The starting design is a 63-residue minibinder whose two helices lie across the strands of its target, a DUF3127 domain-containing protein from Bacteroidota.

Target: METTAKLKKIFPIVTGQGKNGTWKKQELLFEIGGQYPKSLFGAIWGDKVDTTLLKEGNTLRLFFDIESREFNGRWYTDVKIWKLEPETGSTSSPLQDSPPVSDVAPDDLGYDPMDPLPF

Starting binder: SPYKEFVEFELSVAEAMIATFRAYLRENPDDDPEIVALYRARLRELESFYADMLRHIEAAEAQ

On the binder's first helix, Phe9 and Val13 rest against target Trp23 and Trp45, while Phe21 meets target Phe11 and Pro12. On the second, Arg42 pairs with target Glu27, and Phe49, Met53 and His56 gather around target Phe71. All structures and effects here are computed, and none is confirmed by experiment. Each candidate is compared with the parent sequence, the best design up to that point.

We begin with valine 13 to alanine and glutamate 45 to aspartate, for which the binding outlook is likely negative. In the first helix, Val13 touches both target Trp23 and Trp45, but alanine reaches only Trp23. Binder position 45 has no lasting contact in either form. Reduced cover of the tryptophans is a plausible cause, though the substitutions are not separated.

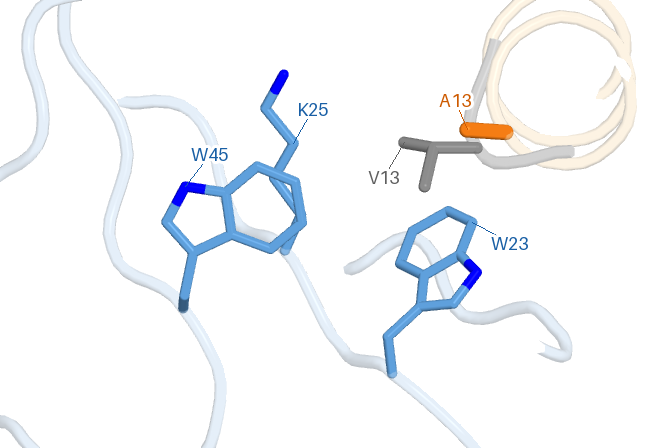
Valine 13 to alanine near target Trp23, Lys25 and Trp45, with the old side chain gray, the new one orange and target residues blue. These views use one predicted model apiece and draw its polar contacts as dashes; some don't hold up in repeat predictions, and the text doesn't count them.

Following methionine 17 to serine and histidine 56 to glutamate, the binder is predicted to bind more tightly. Ser17 keeps methionine's contact with target Val14 but gives up Lys25 and Glu27. Near the end of the second helix, Glu56 retains target Phe71 and adds a hydrogen bond to Asn72 and a salt bridge to Arg74. The binder also repositions, so credit is hard to assign. Both substitutions enter the parent sequence.

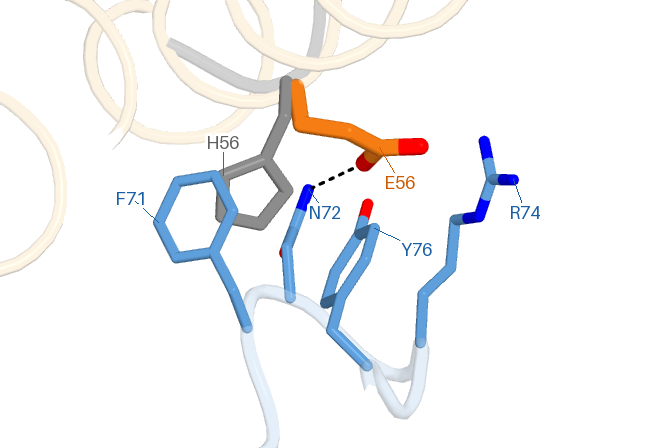
Histidine 56 to glutamate near target Phe71, Asn72, Arg74 and Tyr76, with the old binder laid onto the new pose.

For tyrosine 3 to leucine with serine 17 to isoleucine, predicted binding is steady. Leu3 loses the tyrosine's contact with target Phe71, and Ile17, despite its bulk, reaches only target Val14, as serine does. The binder shifts, trading some contacts for others, and the parent sequence stays.

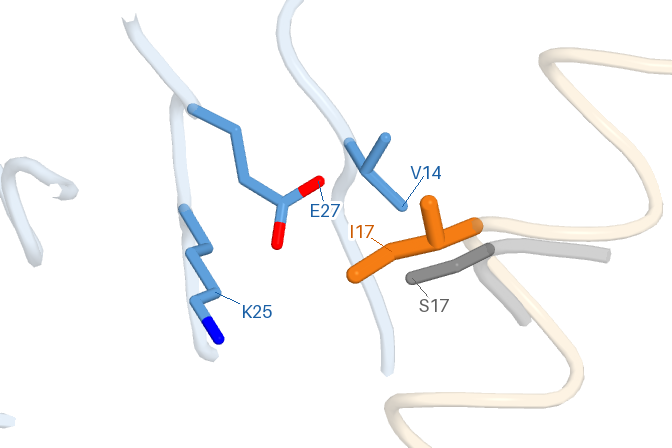
Serine 17 to isoleucine near target Val14, Lys25 and Glu27.

Leucine 46 to arginine has a likely negative binding outlook. Leucine makes no persistent contact from this spot in the second helix, whereas arginine pairs with target Asp78 but also approaches the positive Lys25. As the binder moves, its Tyr3 and Val7 leave target Phe71. These costs may outweigh the new salt bridge.

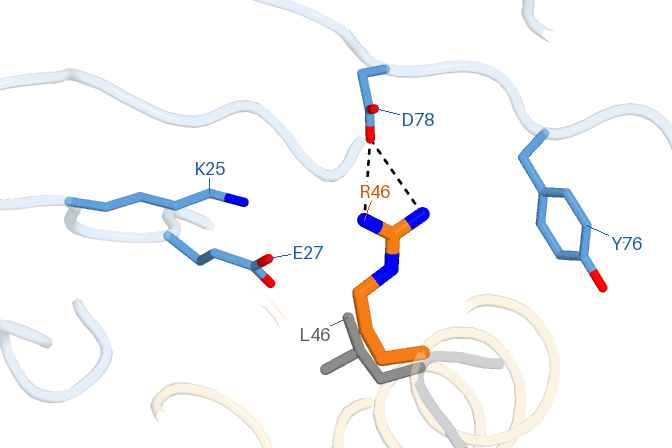
Leucine 46 to arginine near target Lys25, Glu27, Tyr76 and Asp78, with the old binder laid onto the new pose.

Following arginine 42 to lysine, the binder is expected to bind far less tightly. Lysine keeps the salt bridge to target Glu27 and the contact with Phe41, but loses Phe11. The binder shifts, and polar contacts with target Lys9, Ile10 and Asn72 break. Charge alone seems insufficient: arginine's broad, flat guanidinium group probably fits beside these aromatic rings better.

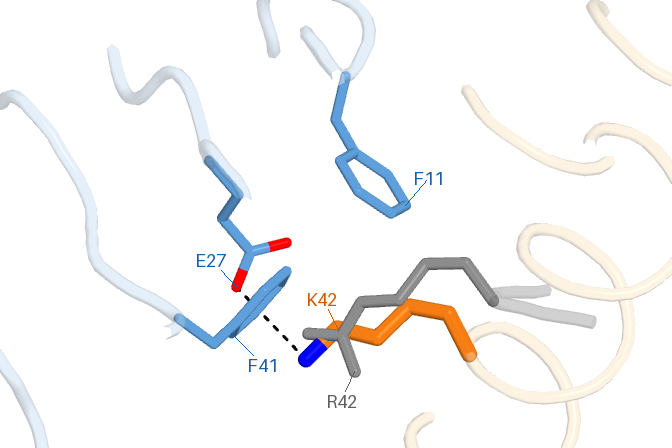
Arginine 42 to lysine near target Phe11, Glu27 and Phe41.

For tyrosine 3 to isoleucine, predicted binding is higher. Both side chains touch target Phe71 from the start of the first helix, so the contacts do not explain the gain. Ile3 joins the parent sequence.

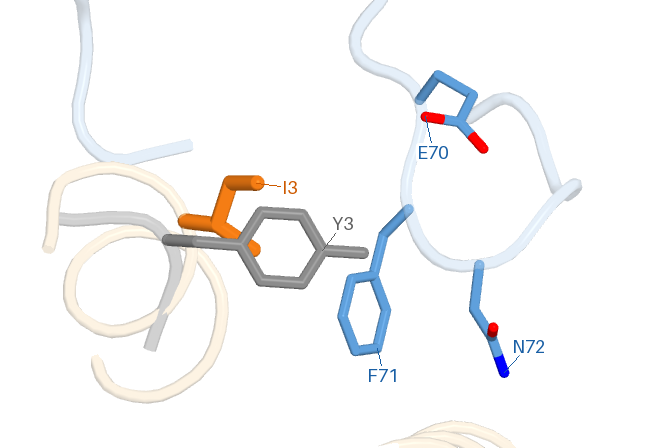
Tyrosine 3 to isoleucine near target Glu70, Phe71 and Asn72.

With glutamate 5 to arginine and valine 7 to threonine, the binding outlook is likely negative. Glu5 only grazes target Lys19, and arginine finds no partner. Thr7 keeps valine's contact with target Phe71. Reversing a charge near a lysine could hurt, as could placing a hydroxyl against a ring, and this candidate cannot distinguish the two.

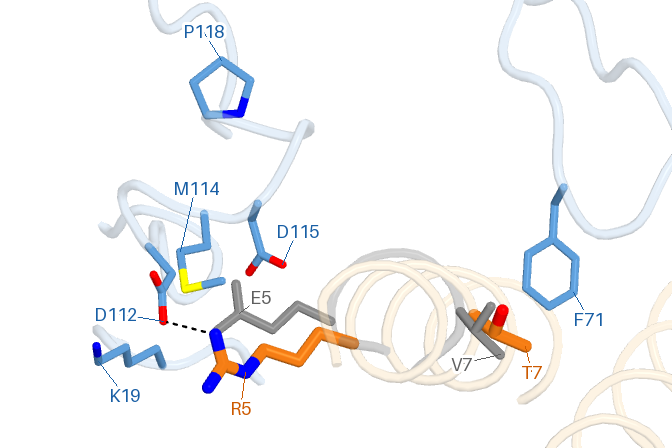
Glutamate 5 to arginine and valine 7 to threonine, shown with target Lys19, Phe71, Asp112, Met114, Asp115 and Pro118.

Following glutamate 10 to methionine, the binder should, by prediction, hold about as tightly as the parent sequence. Glu10 lies near the like-charged target Asp78. Methionine removes that pairing but makes no lasting contact, which suggests the repulsion costs little. Glu10 remains.

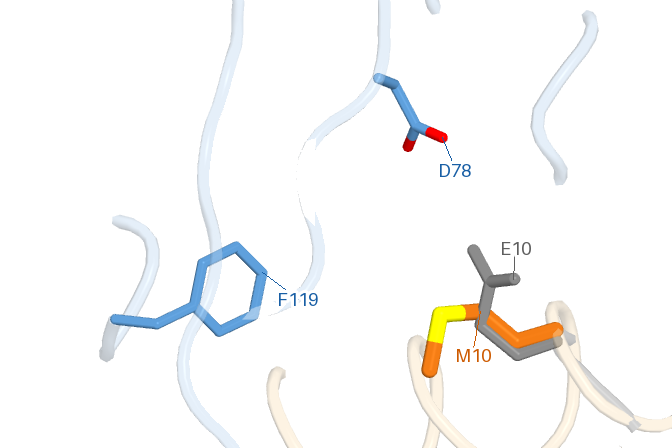
Glutamate 10 to methionine near target Asp78 and Phe119.

For tyrosine 39 to glutamate, computed binding is about level. From the second helix, Tyr39 lies against target Phe11 and Pro12 and hydrogen bonds to the backbone of Ile10. Glutamate exchanges these for a salt bridge with target Lys9, while binder Tyr24 picks up Pro12. The trade appears even, and tyrosine stays.

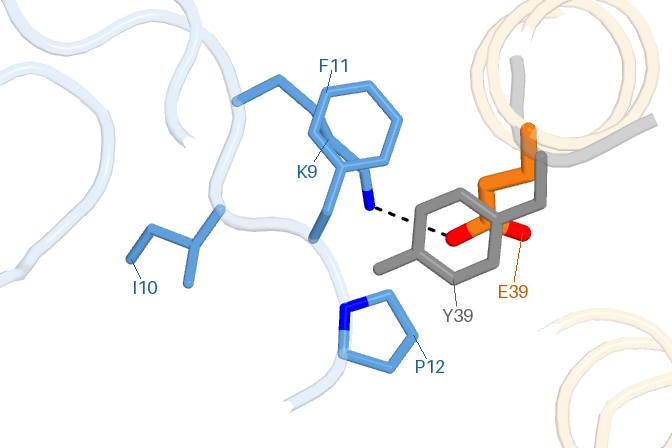
Tyrosine 39 to glutamate near target Lys9, Ile10, Phe11 and Pro12.

Glutamate 34 to lysine with tyrosine 39 to phenylalanine gives a likely negative binding outlook. Lys34 forfeits the salt bridge to target Lys9. Phe39 touches target Lys9, Phe11 and Pro12, but has no hydroxyl for the backbone bond. Since Glu39 also lacks that bond and is tolerated, the charge reversal is the stronger suspect, although it is not tested alone.

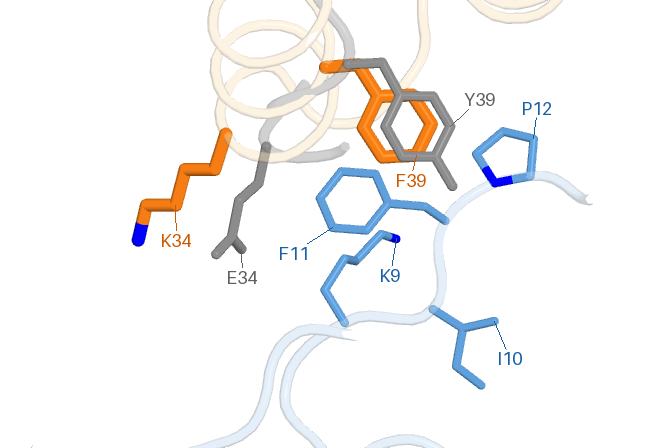
Tyrosine 39 to phenylalanine and glutamate 34 to lysine near target Lys9, Ile10, Phe11 and Pro12.

Following phenylalanine 49 to methionine, the binder is predicted to bind about as tightly as before. The ring's contact with target Tyr76 disappears, as does that of binder Met53 with target Phe71. Neither seems to count for much in this arrangement. Phe49 is retained.

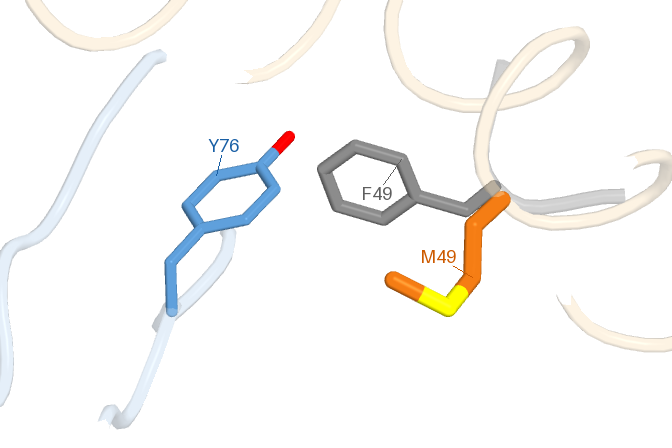
Phenylalanine 49 to methionine near target Tyr76.

For glutamate 56 to histidine, predicted binding is steady. Histidine still touches target Phe71, Asn72 and Arg74, and hydrogen bonds to the Asn72 backbone. Glu56 stays, but its negative charge appears dispensable, which cautions us against crediting it with the earlier paired gain.

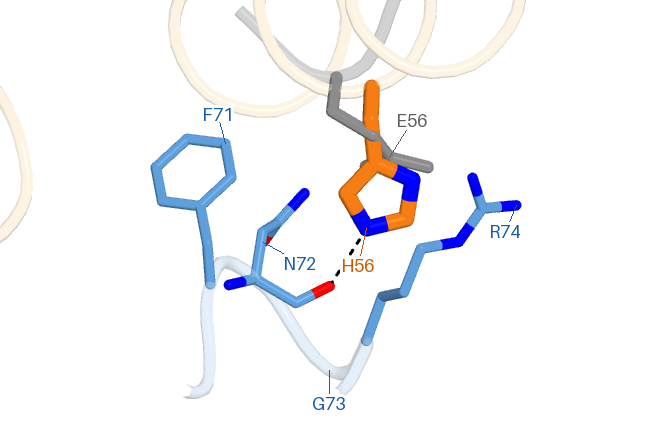
Glutamate 56 to histidine near target Phe71, Asn72, Gly73 and Arg74.

Phenylalanine 6 to methionine has a likely neutral binding outlook. Either side chain leans on target Arg69 from the first helix, and with methionine, binder Glu10 also forms a salt bridge to that arginine. A flexible nonpolar chain apparently serves as well as a ring. The parent sequence is unchanged.

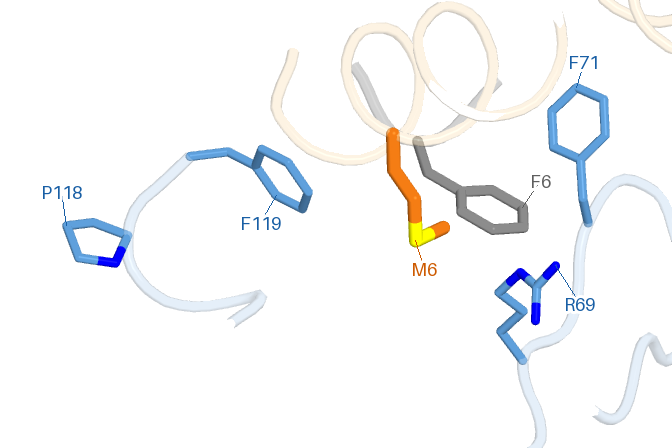
Phenylalanine 6 to methionine near target Arg69, Phe71, Pro118 and Phe119.

Following leucine 46 to arginine, now in the parent sequence containing Ile3, the binder is expected to bind more tightly. Arginine again replaces an unengaged leucine, pairs with target Asp78 and sits near Lys25, but this time it also rests against Tyr76 and hydrogen bonds to it. The binder resettles, bringing its Thr20 and Tyr24 onto target Pro12, with Tyr24 also bonding to Lys9.

The two Arg46 candidates differ only at position 3, so the value of a substitution can depend on a distant residue, perhaps through how the whole binder sits. Arg46 is carried forward.

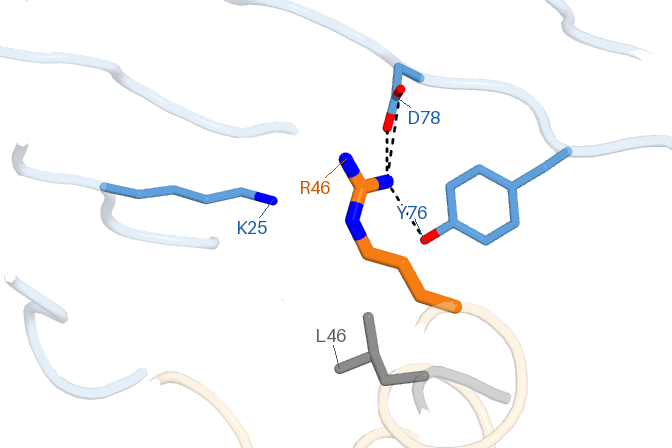
Leucine 46 to arginine near target Lys25, Tyr76 and Asp78, with the old binder laid onto the new pose.

For arginine 46 to glutamine with phenylalanine 49 to valine, predicted binding is far lower. Neutral glutamine loses target Asp78 and Tyr76. Phe49 now nestles among target Arg69, Glu70, Phe71, Arg74 and Tyr76, and the short valine engages none of them. The binder moves, and its Thr20 and Tyr24 leave target Pro12. Two likely anchors vanish together, so their shares are unknown.

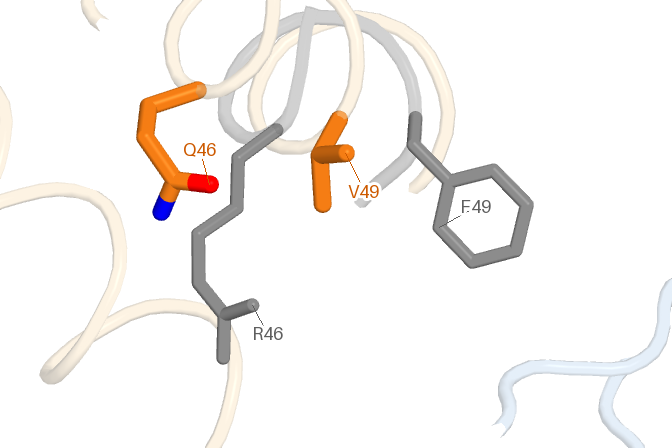
Phenylalanine 49 to valine and arginine 46 to glutamine, with the old binder laid onto the new pose and no target residue close enough to draw.

With tyrosine 24 to serine and serine 48 to glycine, the binding outlook is likely negative. Ser24 still touches target Pro12 but loses the hydrogen bond to Lys9, and binder Thr20 and Phe21 slip off that proline. Gly48 cannot make serine's hydrogen bond to target Arg74, and glycine tends to loosen a helix. Either substitution could be responsible.

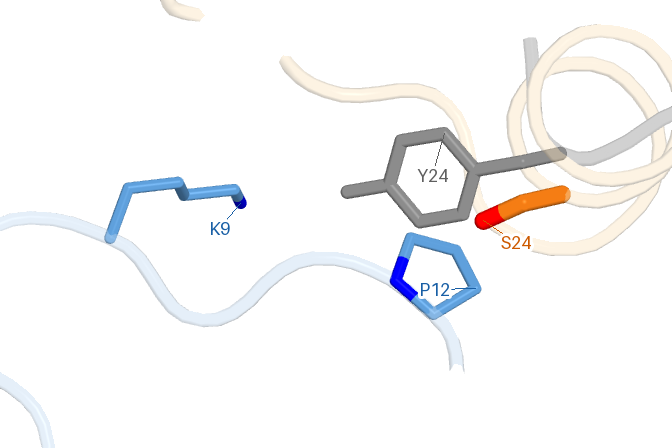
Tyrosine 24 to serine near target Lys9 and Pro12.

Following isoleucine 3 to tyrosine and serine 17 to alanine, the binder is predicted to bind far less tightly. Ile3 now contacts Phe119 at the tip of the target's C-terminal tail, whereas tyrosine merely brushes target Phe71. Position 17 skims target Val14 in both forms. Position 3 is the likelier cause, since Tyr3 also accompanies the earlier, unfavorable Arg46 candidate.

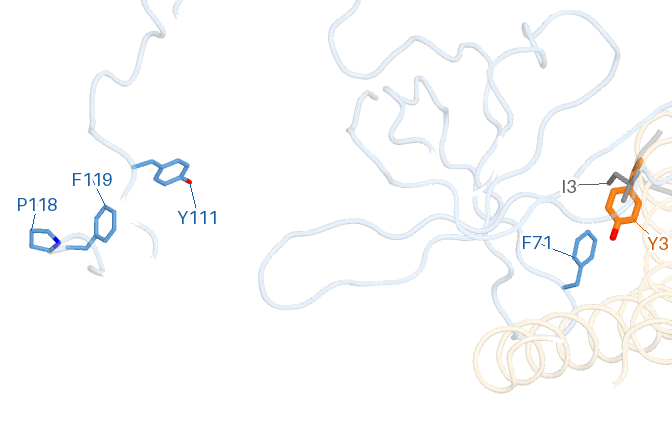
Isoleucine 3 to tyrosine near target Phe71, Tyr111, Pro118 and Phe119.

For glutamate 5 to threonine, computed binding is far lower. In this parent sequence, Glu5 forms a salt bridge with target Lys19 and touches Leu109. Short, uncharged threonine does neither, and the binder shifts, shedding contacts as far away as its own Ile35 and Leu38. Together with the Arg5 candidate, this suggests that a long acidic side chain helps hold the first helix in place.

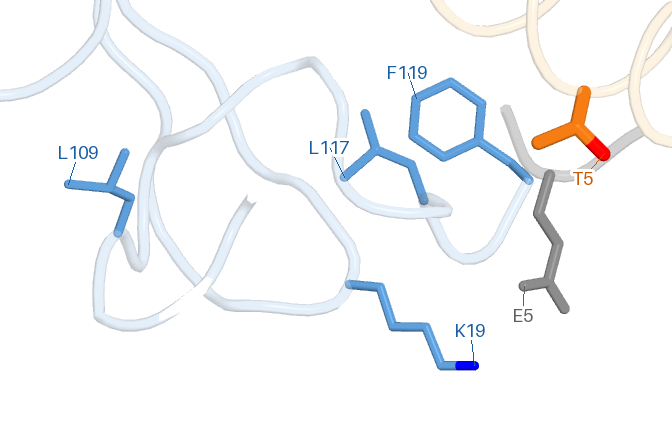
Glutamate 5 to threonine near target Lys19, Leu109, Leu117 and Phe119.

Serine 17 to alanine with glutamate 56 to threonine has a likely neutral binding outlook. Ala17 sits a little more firmly against target Val14, and Thr56 keeps glutamate's contact with target Phe71. Neither is adopted, but the tolerance of Ala17 here strengthens the case against Tyr3 in the earlier pair.

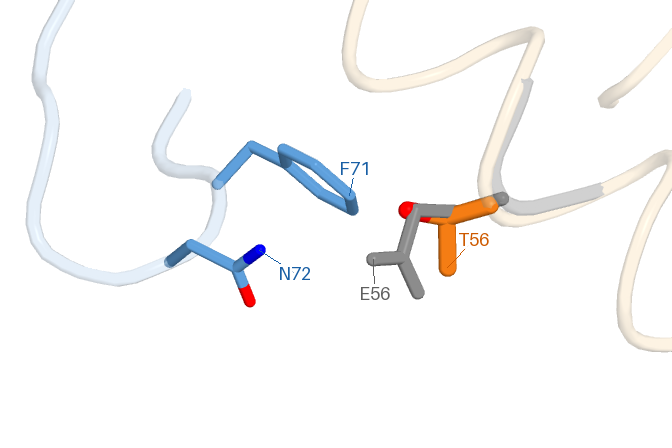
Glutamate 56 to threonine near target Phe71 and Asn72.

The best design overall carries Ile3, Ser17, Arg46 and Glu56. It is predicted to bind far better than the starting design, and its interface is modelled with confidence.

Final binder: SPIKEFVEFELSVAEASIATFRAYLRENPDDDPEIVALYRARLRERESFYADMLREIEAAEAQ

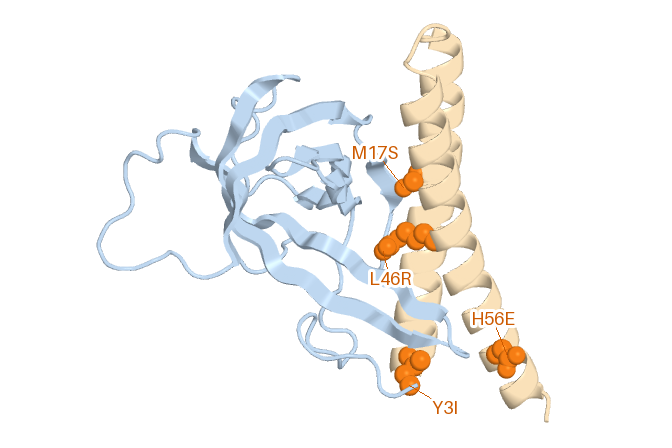
The whole final complex, with the target pale blue, the binder pale orange and the side chains that differ from the start as orange spheres.

For this target, the predictions favor nonpolar cover of its aromatic patches, held in place by a few well-matched charges. On the first helix, that means isoleucine at position 3, glutamate at 5 for target Lys19, and Phe9 and Val13 over target Trp23 and Trp45. Binder Phe21, Tyr24 and Ile35 cover the region around target Lys9, Phe11 and Pro12. On the second helix, the predictions favor arginine at 42 for target Glu27 and, provided Ile3 is present, arginine at 46 for target Asp78 and Tyr76, with Phe49 filling the space beside target Phe71.

Binder positions 6, 10, 17, 39 and 56 appear more tolerant, at least in the backgrounds tried. The clearest choices to avoid are lysine at 42 and threonine at 5. Paired substitutions also argue, less directly, against tyrosine at 3 alongside Arg46, positive charge at 5 or 34, and smaller side chains at 13, 24, 46 and 49.